# Reading a nanobody's interface with alkyl hydroperoxide reductase

The target, an alkyl hydroperoxide reductase from Betaproteobacteria: MLAASAFKGKPLLLNFWATWCPPCVEELPLIDNFFLQNKAKGWQVLALAVDQAAPVTRFLTQSPLSFSVALAGFPGVEVSKSLGNSSGALPFTVVFGSSGHVLHRKMGKLTADDLGVWVSLPV

The starting binder, a nanobody of 116 residues: QLQLVESGGGLVQAGGSMRLSCAASGTAFIASMGWHRQAPGKQRELVAKIDFFGTEYDDSVKGRFTISRDNTKNTVYLQMNSLKVEDTAVYYCAAFMVSGGLIEYWGQGTQVTVSS

A model of the two together, with the target as the first chain:
């Protein structure tokens, strides 16, 4: 087996959100600042919308983000559960290390302390 | 469960073109897809990869091969132009998916033979 380098051996913050989820929307600026401050260190951010394309497009037109957003649709709930989101509730955040292993999970709204601790730990 | 099905291989003359397809079945979120190849007596090597952050190509195929992805069908394509005898190999589709972690899956491979 050749171990393939997931995401080019870089840490990834994966966030599950929706336009209809107020705490999800409230945390997006915090995640955006985190991304801008840490992308030079190799951090990648991807937000998966558990939502429909039209409301997501309207939201992003009005509130642009610097990191990537992809549509997971409502099947995204099962993806989040497979990563340890037992309730299936939003928001949910997972950090993958450079090896592709899960390093951190947060059910519920992120805080600056959460992100500060995560960036200070080995990836 | 993810299954990867490659198609499009076969015999082609040098200088010709060929398009490979790889369809992923299942409902899992696929973080990246790509192509590797293994020539006889050689180790498997990356040819091209695409994810949400961009594309990556081996230097030997830059300018000749193009990877693209149809997210609505979970299908990745490899357009191979200006083929050389050295491109002869078994081409394998690979995918990383989010399911309990980041897990890598491989197709069974499709033979590409470039004749002079």
């Amino acid at each position: 087996m050749l171990a393939a380098s997931a995401f080019k051996g870089k840490p990834l913050l994966l966030n599950f959100w929706a336009t209809w989820c107020p705490p999800c929307v409230e945390e997006l600026p915090l995640i955006d600042n985190f991304f801008l401050q840490n992308k030079a260190k190799g951090w990648q951010v991807l937000a998966l919308a558990v939502d429909q394309a039209a409301p997501v497009t309207r939201f992003l037109t009005q509130s642009p983000l610097s990191f990537s957003v992809a549509l997971a649709g409502f099947p995204g709930v099962e993806v989040s559960k497979s990563l340890g989101n037992s309730s299936g509730a939003l928001p949910f955040t997972v950090v993958f290390g450079s090896s592709g292993h899960v390093l951190h999970r947060k059910m519920g709204k992120l805080t600056a302390d959460d992100l500060g601790v995560w960036v200070s730990l080995p990836v | 469960q993810l299954q990867l099905v490659e198609s499009g291989g076969g015999l082609v003359q040098a200088g010709g073109s060929m398009r490979l397809s790889c369809a992923a079945s299942g409902t899992a979120f696929i973080a990246s897809m790509g192509w590797h190849r293994q020539a006889p007596g050689k180790q498997r090597e990356l040819v091209a990869k695409i994810d949400f952050f961009g594309t990556e190509y081996d230097d030997s195929v830059k300018g000749r091969f193009t990877i693209s992805r149809d997210n609505t069908k979970n299908t990745v394509y490899l357009q191979m132009n200006s083929l050389k005898v050295e491109d002869t190999a078994v081409y394998y589709c690979a995918a990383f998916m989010v399911s309990g972690g980041l897990i890598e899956y491989w197709g069974q491979g499709t033979q590409v033979t470039v004749s002079s």

The site on the target is largely nonpolar. Its strands supply Leu12, Leu14, Gln44, Val45, Leu46, Leu48, Ser68, Ala70, Leu71 and Phe96, and a helical stretch supplies Val79, Ser82 and Leu83. Loops add Ala72, Gly100 and much of the N-terminal segment from Met1 to Phe7. Numbering runs sequentially along each chain and follows no antibody scheme.

Every verdict on binding rests on assessing a predicted interface, so structures and outcomes alike are computed, not measured. Each mutant is compared with the baseline, the highest-ranked design up to that point, and all mutations are in the binder. The first baseline is the starting nanobody, which cannot be placed on the target with confidence.

## The CDR3 loop

Does p.Ser99Thr make this nanobody a better binder?

Prediction: No, it is about the same. Threonine keeps the hydroxyl of serine and adds a methyl group, a modest change within CDR3. Neither version has a reliable pose, so their contacts cannot be compared. The starting design remains the baseline.

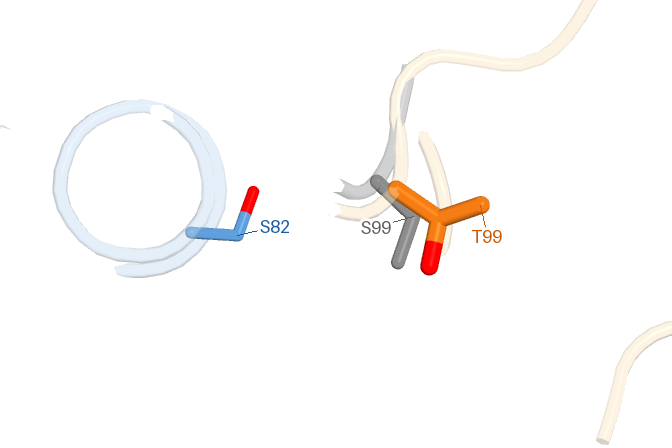
The p.Ser99Thr mutation near target Ser82, with the old side chain in gray, the new one in orange and the target in blue. Each close-up shows one of several predicted models, with close polar atoms joined by dashes; the text goes by what most predictions agree on, which may be fewer bonds.

Does the p.Gly101Val mutant hold onto the target as well as the baseline does?

Prediction: No, it holds on less well. Valine restricts a backbone that glycine leaves flexible, which may hinder a turn in CDR3. Both placements are uncertain, so no contact supports that inference. The binder keeps Gly101.

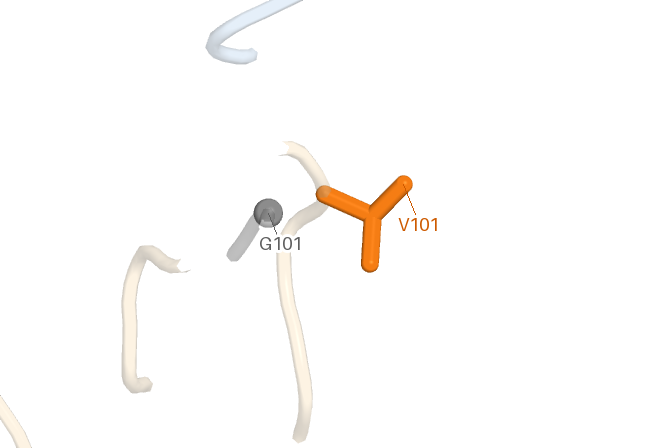
The p.Gly101Val mutation, with the old binder laid onto the new pose and no target residue near enough to draw.

Does p.Leu102Tyr leave binding intact?

Prediction: No, it impairs binding. A branched aliphatic side chain gives way to a larger ring with a polar tip. Either size or polarity could be the difficulty, but neither design settles into a dependable pose. The binder keeps Leu102.

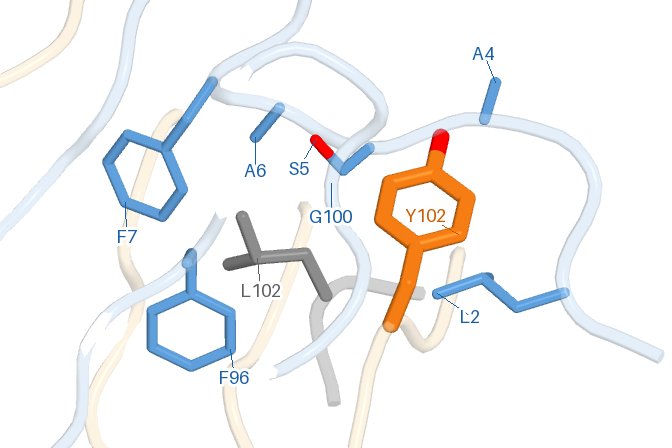
The p.Leu102Tyr mutation among target Leu2, Ala4, Ser5, Ala6, Phe7, Phe96 and Gly100.

## Position 29 in CDR1

Consider p.Phe29Thr. Does it raise, lower or preserve binding to the target?

Prediction: It lowers binding. Threonine is much smaller and more polar than phenylalanine, so it plausibly offers too little hydrophobic surface. The poses are too uncertain to identify a lost contact, and the baseline stands.

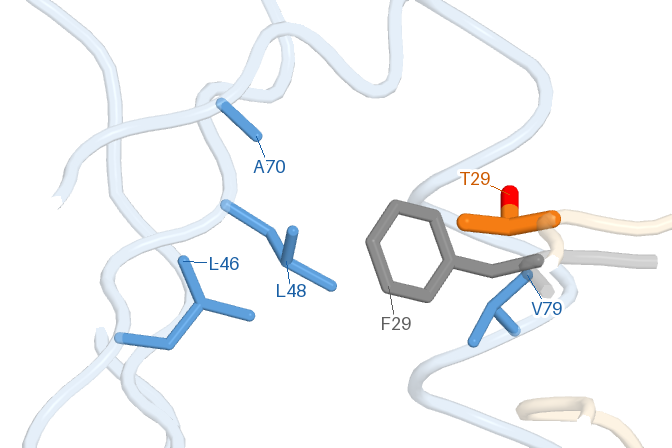
The p.Phe29Thr mutation with target Leu46, Leu48, Ala70 and Val79.

What effect does p.Phe29Met have on affinity for the target?

Prediction: Affinity decreases. Methionine is hydrophobic, but it is flexible and has no ring. Taken with the threonine result, this suggests that the shape of phenylalanine matters as well as its nonpolar character, although trustworthy contacts are again lacking. The binder keeps Phe29.

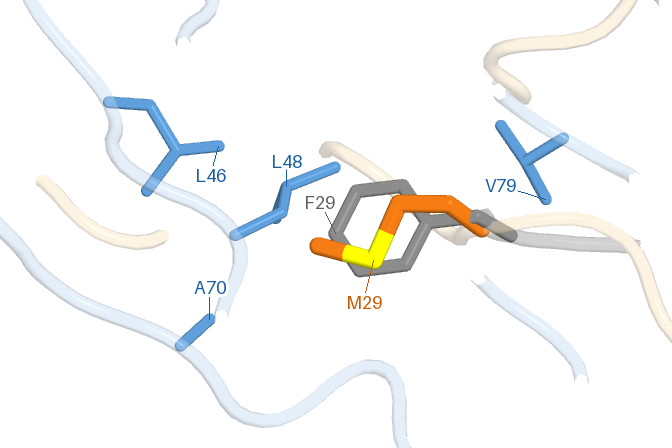
The p.Phe29Met mutation with target Leu46, Leu48, Ala70 and Val79.

## Both sides of CDR3

How do p.Ser99Thr and p.Glu104Gly together change affinity for the target?

Prediction: They probably raise it. Where the baseline has no reliable placement, this mutant has one. Binder Gly104 forms a backbone-to-backbone hydrogen bond with target Leu2, and binder Thr99 grazes target Ser82.

Since p.Ser99Thr alone makes little difference, the gain points to p.Glu104Gly, though the two may cooperate. Removing a charged side chain may let the CDR3 backbone approach the target's N-terminal segment. Both mutations enter the baseline.

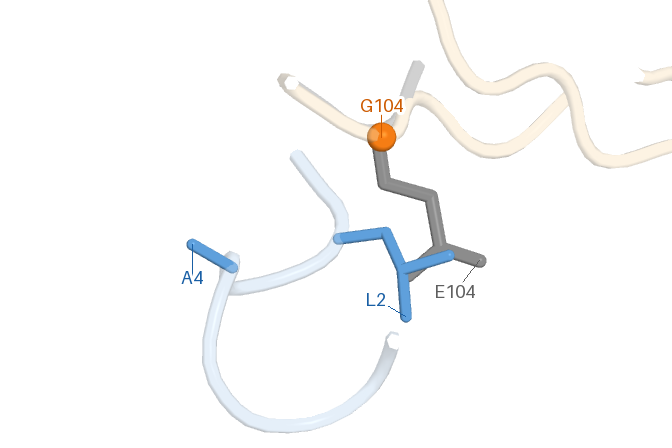
The p.Glu104Gly mutation beside target Leu2 and Ala4.

## Positions 31 and 32 in CDR1

Does p.Ala31Leu make the nanobody a better binder?

Prediction: Yes, it does. Binder Ala31 makes no consistent contact, whereas leucine just reaches target Leu12 and Leu46. The longer side chain probably covers some of this nonpolar strand surface, even though the contact is light. The mutation is carried forward.

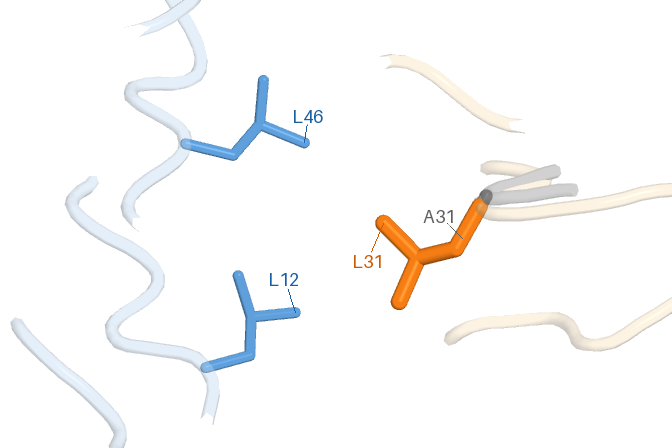
The p.Ala31Leu mutation with target Leu12 and Leu46.

Does the p.Ser32Val mutant still hold onto the target as well as before?

Prediction: Yes, about as well. Binder Ser32 brushes target Phe7, while valine finds no lasting partner. Next door, binder Leu31 settles more closely against target Leu12. These small changes bring no clear advantage, and the baseline keeps serine.

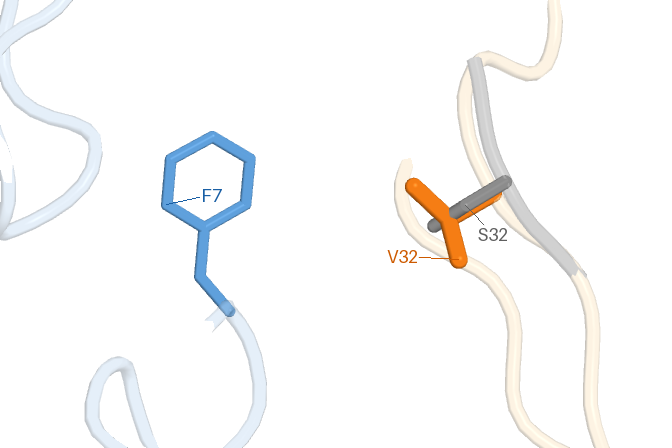
The p.Ser32Val mutation near target Phe7.

## The three CDRs across the strands and N-terminal segment

Does the pair p.Phe53Met and p.Gly104Ser leave binding intact?

Prediction: No, it impairs binding severely. In the baseline, CDR2 residue Phe53 lies against target Leu12, Gln44, Val45 and Leu46, but methionine only skims Gln44. Serine at binder position 104 loses the backbone hydrogen bond to target Leu2 and makes a glancing contact with target Met1.

The nanobody also shifts, separating binder Phe52 from target Ala70 and binder Trp106 from target Leu2. Two parts of the interface change at once, so neither mutation can be assigned the loss. Neither is kept.

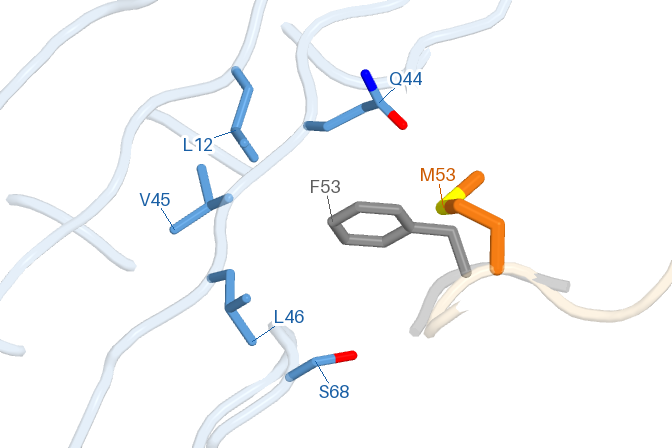
The p.Phe53Met mutation with target Leu12, Gln44, Val45, Leu46 and Ser68.

Consider p.Leu31Ile with p.Ile103Phe. Do they raise, lower or preserve binding?

Prediction: They lower it. Isoleucine at binder position 31 retains a light contact with target Leu46 but no longer reaches Leu12. In CDR3, Ile103 rests on target Met1, whereas phenylalanine rests on target Ala4. Binder Phe29 also gains a contact with target Ala72.

Isoleucine's branching near the backbone may suit position 31 poorly, or the new ring may fit CDR3 less well. The pair does not separate these possibilities, and the baseline is unchanged.

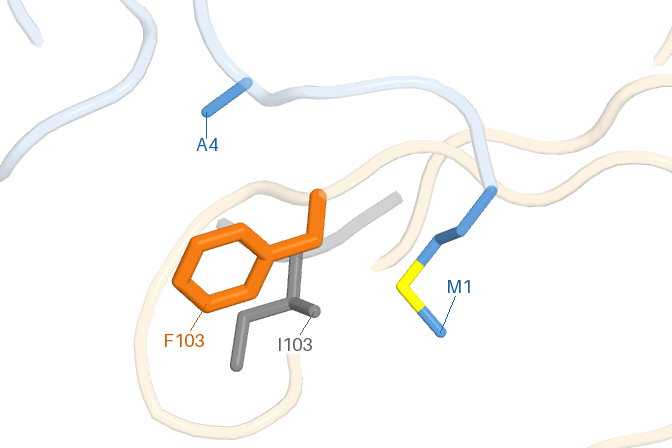
The p.Ile103Phe mutation with target Met1 and Ala4.

What is the combined effect of p.Phe53Ser and p.Val98Ile on affinity?

Prediction: There is no discernible effect. Serine gives up the broad strand packing of binder Phe53 and instead forms a hydrogen bond with target Lys8. Binder Asp51 gains a salt bridge to the same lysine, and binder Lys49 gains a hydrogen bond to the backbone of target Phe7. Binder Leu31 also meets that phenylalanine, while binder Phe52 leaves target Ala70.

In CDR3, Ile98 keeps valine's contacts with target Val79 and Leu83 and adds target Leu14. The new polar bonds and extra packing may together offset the missing ring. With no net gain, the baseline stays.

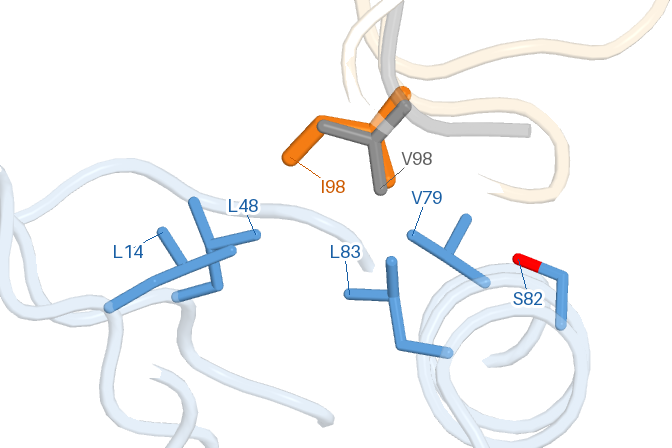
The p.Val98Ile mutation among target Leu14, Leu48, Val79, Ser82 and Leu83.

## The aromatic residues of CDR1 and CDR2

How does p.Phe52Leu change affinity for the target?

Prediction: It probably lowers it a great deal. Binder Phe52, in CDR2, spans target Leu46 and Ala70, while leucine contacts only Leu46. Both side chains are hydrophobic, so the reach and flat face of the ring seem to be what count. The binder keeps Phe52.

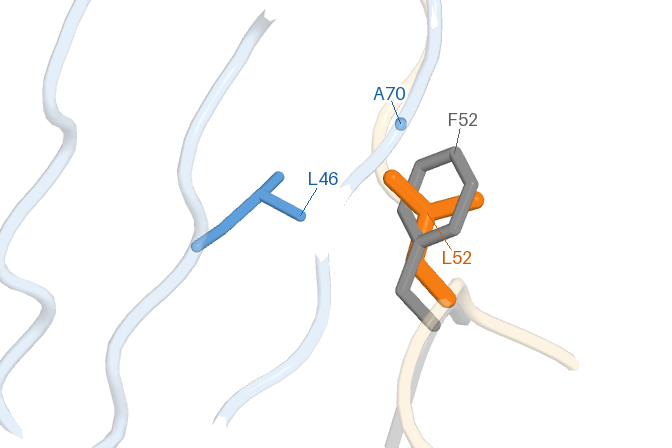
The p.Phe52Leu mutation with target Leu46 and Ala70.

Do p.Phe29Tyr and p.Leu31Asn together make a better binder?

Prediction: No, a far worse one. In the baseline, binder Phe29 sits against target Leu48 and Val79, and binder Leu31 lightly meets target Leu12 and Leu46. The mutant can no longer be placed reliably. Both mutations bring polar groups to a nonpolar surface, where shedding water is likely to be costly, but their separate shares are unknown. Both are set aside.

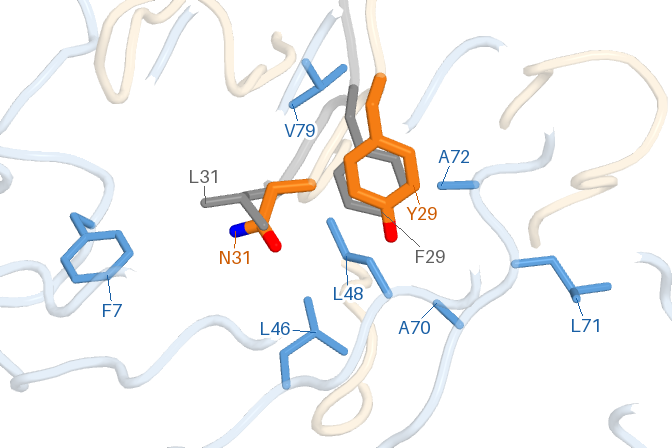
The p.Phe29Tyr and p.Leu31Asn mutations with target Phe7, Leu46, Leu48, Ala70, Leu71, Ala72 and Val79.

Does the p.Phe53Tyr mutant hold onto the target as well as the baseline does?

Prediction: No, it holds on much less well. Tyrosine stays against target Gln44 and gains a hydrogen bond to the backbone of target Val45, but it loses phenylalanine's packing with target Leu12, Val45 and Leu46.

Accommodating the hydroxyl may pull the ring off this patch, at a cost the new bond does not repay. The earlier serine mutant also loses that packing, but it has a second mutation and a different set of contacts that may compensate. The binder keeps Phe53.

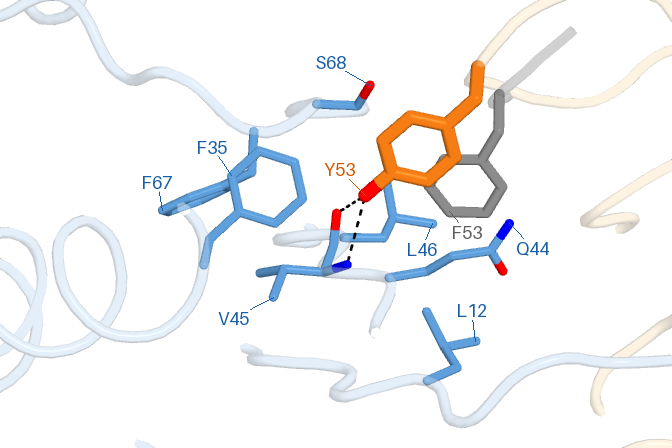
The p.Phe53Tyr mutation among target Leu12, Phe35, Gln44, Val45, Leu46, Phe67 and Ser68.

## The base of CDR3

Does p.Phe96Leu leave binding intact?

Prediction: Yes, and it improves it. Binder Phe96 contacts target Phe7, and leucine keeps that contact while adding target Ala4. Binder Ala94 now meets target Phe7 as well. The smaller side chain may let the target's N-terminal segment nestle closer in this design. This mutant becomes the baseline.

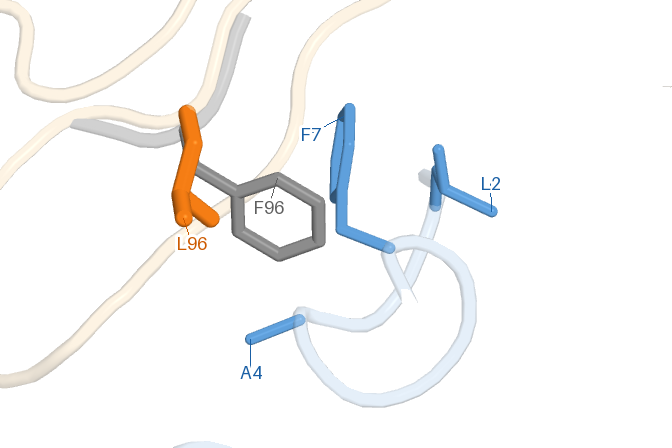
The p.Phe96Leu mutation with target Leu2, Ala4 and Phe7.

Consider p.Leu96Phe with p.Met97Ser. Do they raise, lower or preserve binding?

Prediction: They raise it. The restored binder Phe96 lies against target Ala6 and Phe7, where leucine meets Ala4 and Phe7. Neither methionine nor serine at binder position 97 has a persistent target contact. Binder Phe29 gains target Ala72, while binder Ala94 loses target Phe7 and binder Val98 loses target Val79 and Leu83.

This mutant differs only by p.Met97Ser from the earlier baseline with Phe96, which it also outranks, so serine appears helpful in that setting. The contacts do not explain why, though an effect on loop shape is possible. Both mutations are carried forward.

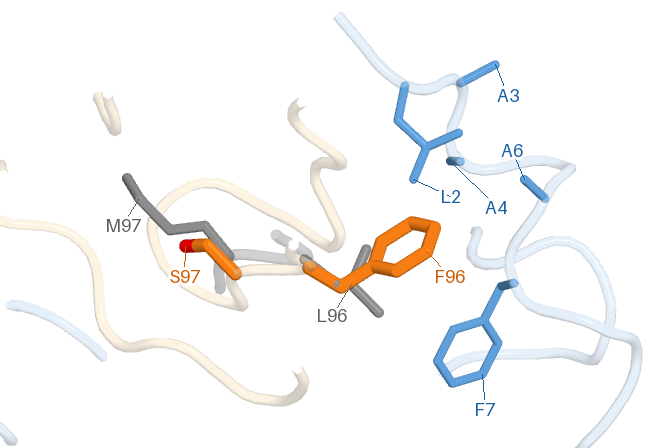
The p.Leu96Phe and p.Met97Ser mutations with target Leu2, Ala3, Ala4, Ala6 and Phe7.

## The contacts with target Leu12 and Leu2

What effect does p.Leu31Glu have on affinity for the target?

Prediction: Affinity decreases sharply. Binder Leu31 rests against target Leu12 in the baseline, and with glutamate the complex has no dependable pose. A negative charge is probably hard to bury against this hydrocarbon surface, in keeping with the advantage of leucine over alanine. The baseline retains leucine.

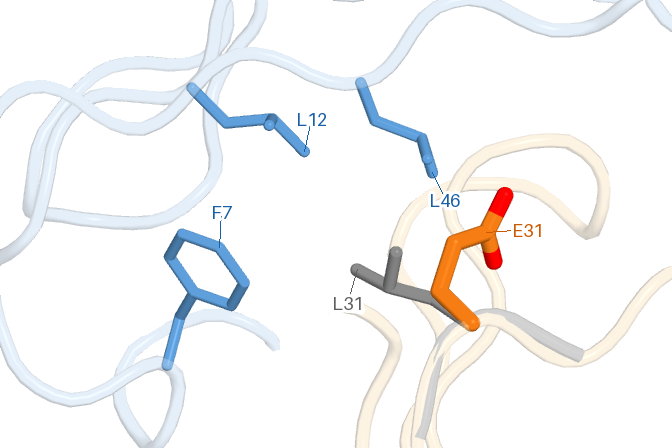
The p.Leu31Glu mutant laid onto the earlier design's pose, with target Phe7, Leu12 and Leu46.

How does p.Gly104Leu change affinity for the target?

Prediction: It probably lowers it greatly. The backbone hydrogen bond between binder Gly104 and target Leu2 disappears, and leucine contacts target Leu71 in a shifted pose. Binder Trp106 loses target Leu2, and binder Phe53 loses target Ser68.

Glutamate, serine and leucine at position 104 all occur in designs that rank below their glycine counterparts, although only leucine is a lone change. A reasonable inference is that the close approach of the backbones leaves little room for a side chain. Glycine stays.

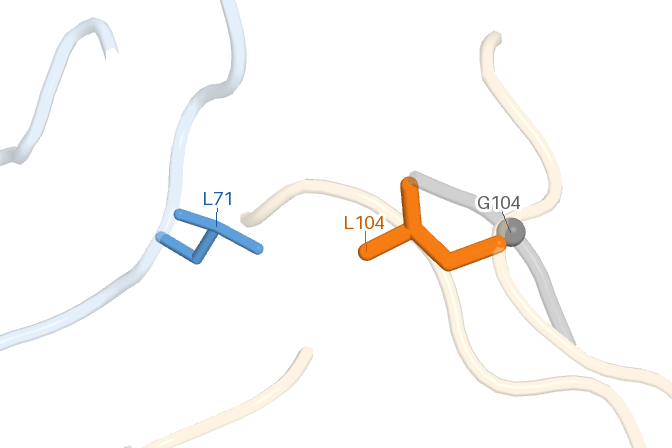
The p.Gly104Leu mutation beside target Leu71, with the old binder laid onto the new pose.

## The whole interface

The best design overall carries p.Ala31Leu, p.Met97Ser, p.Ser99Thr and p.Glu104Gly. Its predicted binding is far better than that of the start, and its interface is modelled with confidence.

Its sequence: QLQLVESGGGLVQAGGSMRLSCAASGTAFILSMGWHRQAPGKQRELVAKIDFFGTEYDDSVKGRFTISRDNTKNTVYLQMNSLKVEDTAVYYCAAFSVTGGLIGYWGQGTQVTVSS

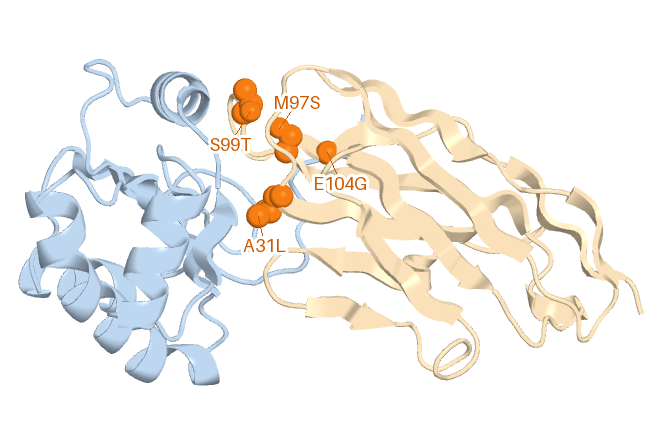
The whole final complex, with the target in pale blue, the binder in pale orange and the side chains that differ from the start as orange spheres.

The predictions favor a binder that covers the target's nonpolar strands with well-fitted hydrophobic side chains. In CDR1, that means Phe29 against target Leu48, Ala72 and Val79, and Leu31 against target Leu12. In CDR2, Phe52 spans target Leu46 and Ala70 and makes a backbone hydrogen bond to target Ser68, while binder Phe53 covers target Leu12, Gln44, Val45, Leu46 and Ser68.

Along the target's N-terminal segment, they favor glycine at binder position 104, bonded backbone to backbone with target Leu2, and framework Trp106 packed against that same leucine. Binder position 96 accepts phenylalanine or leucine against target Phe7, and beside phenylalanine, serine is preferred to methionine at 97. Binder Leu102 meets target Phe7, Phe96 and Gly100. Nearby, binder Val98 contacts target Leu14, and the backbone of binder Gly100 bonds to target Ser82.

In the binder, the predictions argue against polar or charged replacements at 29 and 31, giving up the ring at 29 or 52, tyrosine at 53 or 102, and added bulk at 101 or 104. Serine at 53 breaks even in a double mutant with new polar contacts, but the highest-ranked arrangement relies on close nonpolar packing supported by backbone hydrogen bonds.